The target is a DUF4625 domain-containing protein from Flavobacterium, and the sequence used here may be a single domain of it. The site is a patch of beta strands that mixes hydrophobic and polar side chains, and the binder is a 112-residue nanobody. Every structure and outcome here comes from structure prediction, with no binding measured.

Target sequence: MKKIVLFLAVAVFAGCSSSDDAAKVELYLTSDGAQRPFFAETTQDVNADGENAILVYADRTGEQLNFDVVVGATGDNVVEHVEFIPNVSEGTVYQINDVFYSNVSVNSDTRLKGVFSGNLSDGTVEKYIECTFDVKKNASN

Starting nanobody: EVQLVESGGGLVQAGGSLRLSCVASGITIEDGVLAWYRQPPGNERDWVATIAGDLIMYADSVKGRFTVSRDNAKNTLYLQMNSLEPEDTATYYCWDLADEIWGQGTLVTVSS

Numbering is sequential along each chain, with no antibody scheme applied. At the start, the nanobody's CDR1 and CDR2 cover target V99, Y101, G118 and Y128. Its CDR3 lies against target V115, E130 and T132, while framework Y37 and W47 meet target E130 and Y128, respectively. All swaps are in the nanobody, and each round is built on and compared with the current lead, the best design so far.

Round 1 tries V33F/L55Y/M57F. In CDR1, V33 rests on target Y101; in CDR2, L55 touches target V99 and Y101, and M57 spans target V99, G118 and Y128. Predicted binding is much weaker, and the starting design stays. The variant cannot be placed reliably, perhaps because three rigid rings crowd a surface that aliphatic side chains fitted.

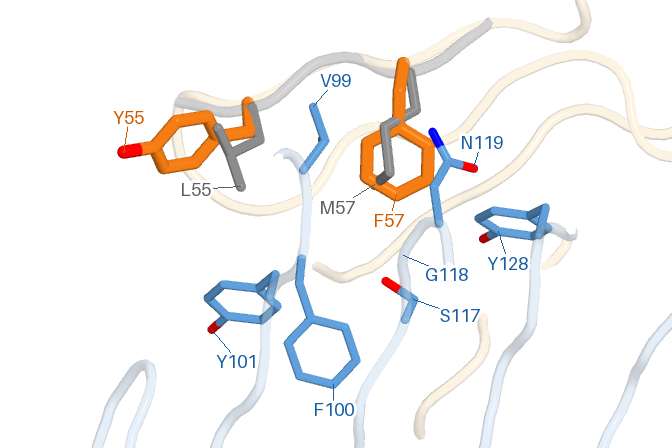
M57F and L55Y overlaid on the earlier pose near target V99, Y101 and Y128, with old side chains gray, new ones orange and target residues blue. The close-ups each come from a single predicted structure, whose polar contacts are dashed; the text follows the consensus of the predictions, so the two can differ.

Round 2 tries V33L/L97V/E100M. V33 touches target Y101, while in CDR3 L97 lies against target V115, E130 and T132, and E100 hydrogen-bonds to T132. The modelled interface improves greatly, and this becomes the current lead. L33 extends to target V115 and S117, V97 keeps E130 and makes a backbone hydrogen bond to T132, and M100 settles against Y28 and T132. Replacing an acid with a flexible, nonpolar chain plausibly suits that aromatic neighbor, though the three swaps share the credit.

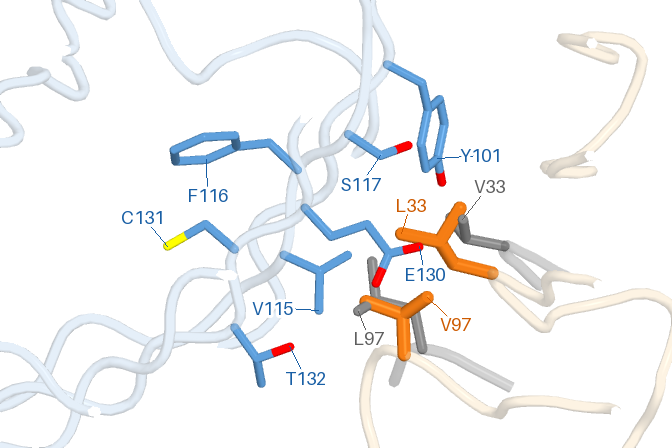
L97V and V33L beside target Y101, V115, S117, E130 and T132.

Round 3 is L33H/T50Y. L33 covers target Y101, V115 and S117, and T50 in CDR2 hydrogen-bonds to target Y128. The result is a large predicted loss, with no dependable pose. Histidine brings polarity to a largely hydrophobic contact, and tyrosine may be too big for the threonine's place.

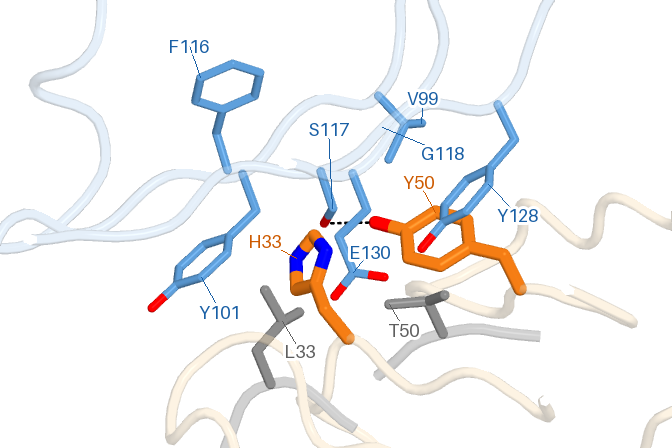
T50Y and L33H near target Y101, S117, Y128 and E130.

Round 4 puts W95Y/V97Y into CDR3. W95 touches target Q35 and hydrogen-bonds to E130, while V97 contacts target E130 and, through its backbone, T132. The modelled interface deteriorates sharply, leaving the binder's position uncertain. Tyrosine cannot put a donor where tryptophan does, and a ring at 97 may push the backbone off the target strand.

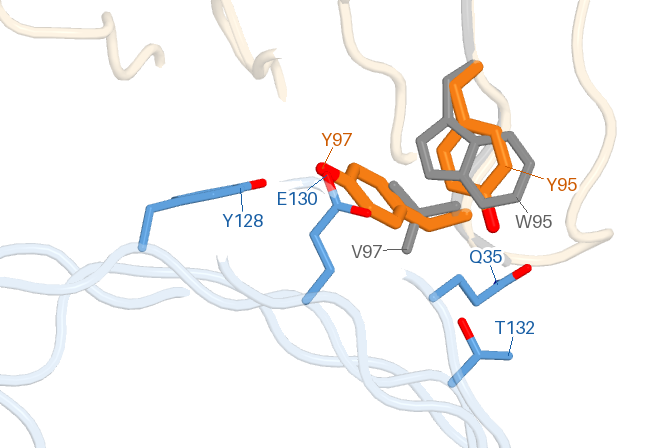
V97Y and W95Y overlaid on the earlier pose, with target Q35, E130 and T132.

Round 5 tests L33I/A98I. L33 lies on target Y101, V115 and S117, and A98 in CDR3 also touches V115. The variant is expected to be a weaker binder and is set aside. I33 no longer reaches target S117, I98 still meets only V115, and binder L55 picks up target F100. These small contact changes do not clearly explain the loss.

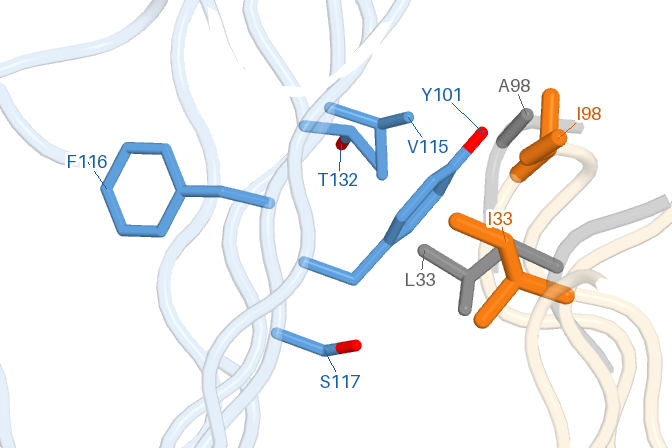
L33I and A98I around target Y101, V115 and S117.

Round 6 combines A52F/V97Y. A52 in CDR2 sits against target Y101, and V97 against target E130 and T132. Predicted binding is greatly reduced, and no convincing complex forms. Tyrosine at 97 has now appeared in two such variants, which makes it suspect, but phenylalanine could equally overfill the alanine's space.

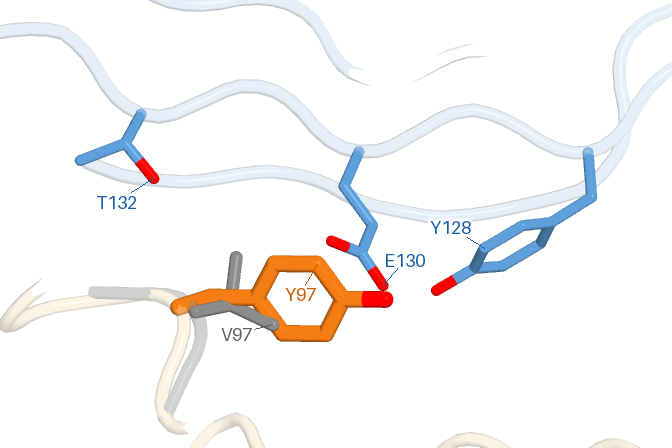
V97Y overlaid on the earlier pose beside target Y128, E130 and T132.

Round 7 changes CDR2 with T50I/A52L/M57S. T50 hydrogen-bonds to target Y128, A52 touches target Y101, and M57 covers target V99, G118 and Y128. Predicted binding is far weaker, and the pose is unresolved. Losing the hydroxyl at 50, adding bulk at 52 and giving up hydrophobic reach at 57 could each contribute.

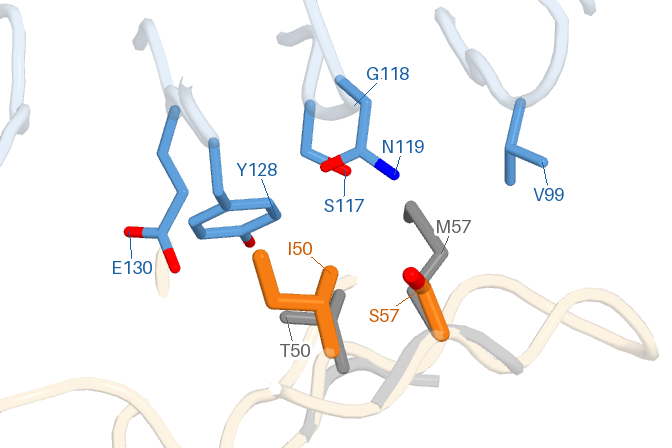
M57S and T50I overlaid on the earlier pose near target V99, G118 and Y128.

Round 8 tries M57E/A98S/M100N. M57 lies over target V99, G118 and Y128, A98 meets target V115, and M100 touches target Y28 and T132. This is a large predicted loss, again without a trustworthy placement. Three nonpolar contacts turn polar at once, and burying such groups without partners is probably costly.

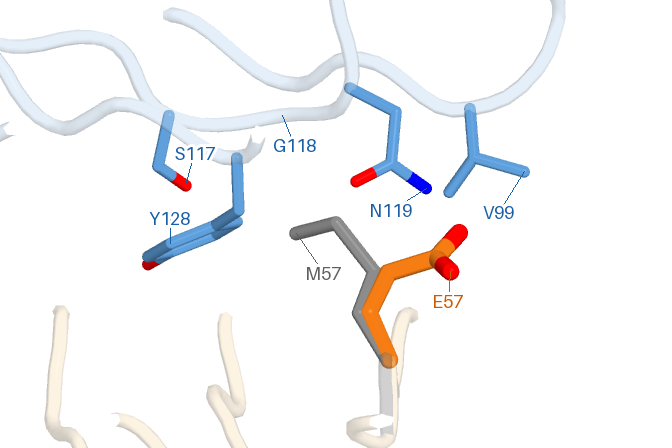
M57E overlaid on the earlier pose among target V99, G118 and Y128.

Round 9 is A35F/A52P. A35 in CDR1 only grazes target E130, and A52 rests on target Y101. The modelled interface deteriorates severely, and the binder finds no settled position. A light contact need not mean room for a ring, and proline may distort CDR2.

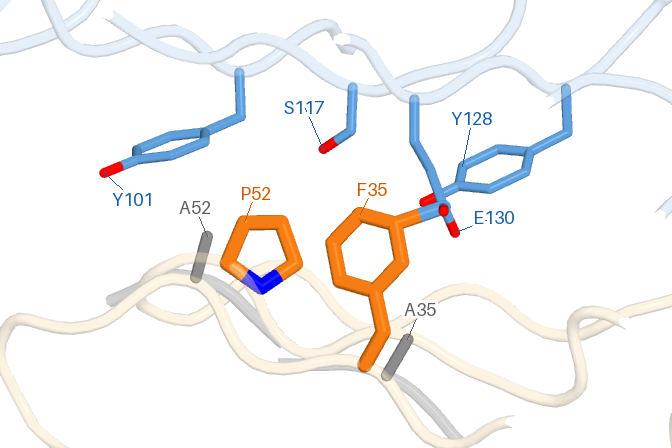
A35F and A52P near target Y101, Y128 and E130.

Round 10 tries L33V/L55V/V97L. L33 touches target Y101, V115 and S117, L55 touches target V99 and Y101, and V97 meets target E130 and T132. Predicted binding is improved, making this the current lead, with positions 33 and 97 back at their starting residues. V33 keeps target Y101, V55 keeps V99, and L97 holds the same contacts as valine did.

The pose also shifts. Binder Y37 gains a hydrogen bond to target T30, and binder W47 meets T30 and pairs backbone to backbone with target G33. Meanwhile binder T50 leaves target Y128, and Y37 stops packing against E130. The gain may come from this framework seating more than from the swapped side chains themselves.

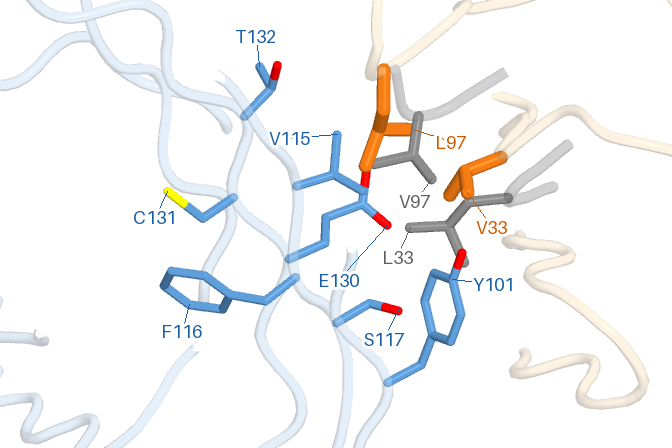
V97L and L33V with target Y101, V115, E130 and T132.

Round 11 tests M57A/L97P. M57 now touches only target Y128, and L97 contacts target E130 and T132. The variant is expected to be a much weaker binder and is dropped. Yet A57 still touches Y128, P97 keeps the backbone hydrogen bond and adds target V115, and binder D99 forms a salt bridge with target K113. The contacts do not account for this outcome.

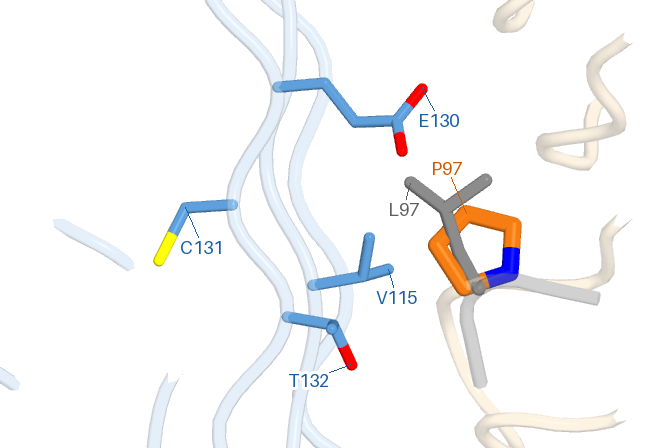
L97P beside target V115, E130 and T132.

Round 12 brings G53K/V55L to CDR2. G53 has no consistent partner, and V55 touches target V99. Predicted binding is stronger, and both swaps carry into the current lead. K53 forms a salt bridge with D76 in a target loop and lies against Y101, L55 stays on V99, and binder T50 regains its hydrogen bond to target Y128. Lysine seems well matched here, with a nonpolar stem for the ring and a charged tip for the acid, although the restored leucine may help too.

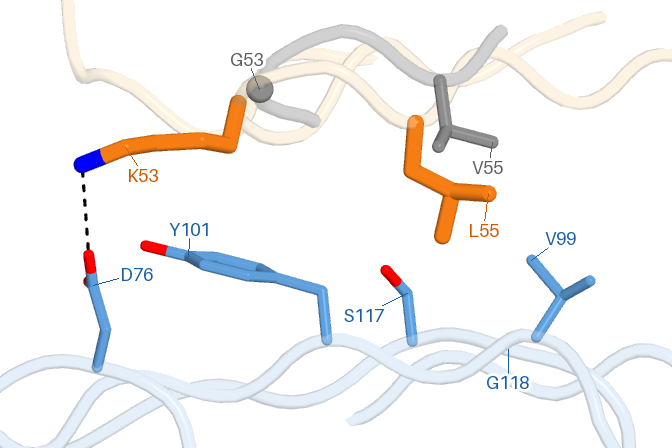
V55L and G53K near target D76, V99 and Y101.

Round 13 tries K53H/L97I. K53 engages target D76 and Y101, and L97 engages target E130 and T132. Predicted binding is sharply reduced, so the current lead stands. H53 hydrogen-bonds to Y101 but loses the salt bridge, and I97 adds target V115. Elsewhere, binder Y37 loses its packing on target T30, W47 its hydrogen bond to target E130, and W95 its contact with target Y28. The missing charge pair and looser seating probably both matter.

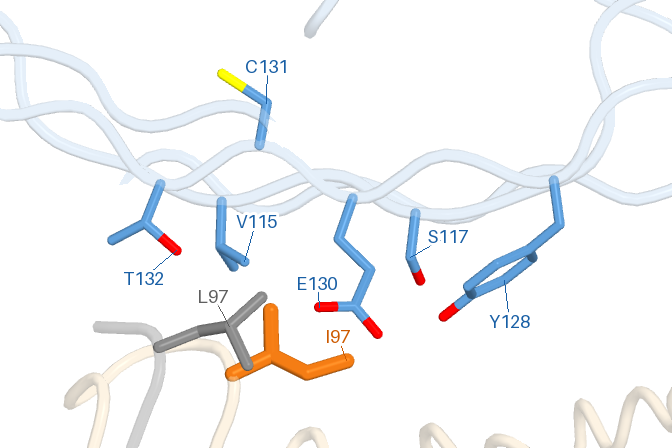
L97I with target V115, E130 and T132.

Round 14 is V33G/A52R/K53E. Binder V33 touches target Y101 and V115, A52 touches Y101, and K53 pairs with target D76. The predicted loss is large, with no reliable pose. Glycine removes packing, arginine may crowd Y101, and glutamate would be expected to repel D76.

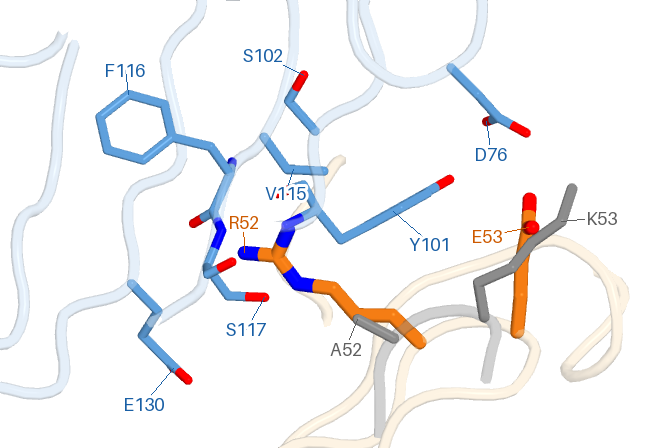
A52R and K53E overlaid on the earlier pose near target D76 and Y101.

Round 15 tests K53P/M57F/M100N. K53 contacts target D76 and Y101, M57 contacts target Y128, and M100 lies against target Y28, T132 and F133. The modelled interface deteriorates, and the swaps are not kept. F57 spreads over target V99, S117, G118 and Y128, so a ring can fit there. However, P53 keeps only Y101 and N100 only Y28. Binder W95 trades target Y28 for T132, and binder A98 loses a backbone hydrogen bond to target K113. These losses seem to outweigh the broader packing at 57.

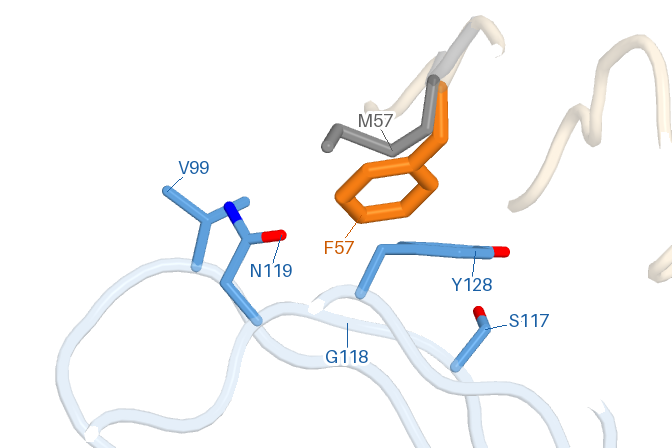
M57F with target V99, S117, G118 and Y128, the old binder overlaid on the new pose.

The best design overall comes from round 12. Its modelled interface is confident, and it is expected to be a much stronger binder than the start. Because the accepted swaps at 33, 55 and 97 are later reversed, it differs only by G53K/E100M.

Final nanobody: EVQLVESGGGLVQAGGSLRLSCVASGITIEDGVLAWYRQPPGNERDWVATIAKDLIMYADSVKGRFTVSRDNAKNTLYLQMNSLEPEDTATYYCWDLADMIWGQGTLVTVSS

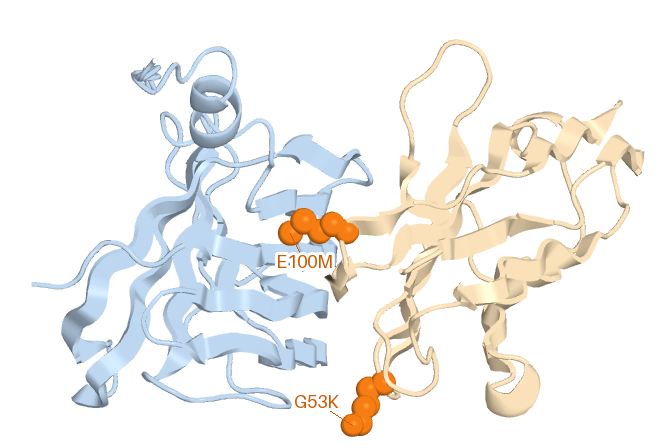
The whole final complex, with the target pale blue, the binder pale orange and the side chains that differ from the start as orange spheres.

Every round changes several residues, so preferences at single positions remain inferences. The predictions favor a long nonpolar side chain at binder 100, such as methionine, against target Y28, T132 and F133, and a lysine at 53 that reaches past target Y101 to D76. Around target V99, Y101, V115 and Y128, they favor modest hydrophobic residues: valine or leucine at 33 and 55, alanine at 52 and methionine at 57.

They also favor keeping binder Y37, W47 and T50, which hydrogen-bond to target E130 and, between them, to T30, G33 and Y128. In CDR3, W95 covers target Y28 and Q35, while leucine or valine at 97 and alanine at 98 accompany backbone hydrogen bonds to target T132 and K113. The changes to avoid, by these predictions, are bulky residues at 35, 50 and 52, tyrosine at 97, proline in the contact loops, loss of the positive charge at 53, and polar replacements at 57 and 100.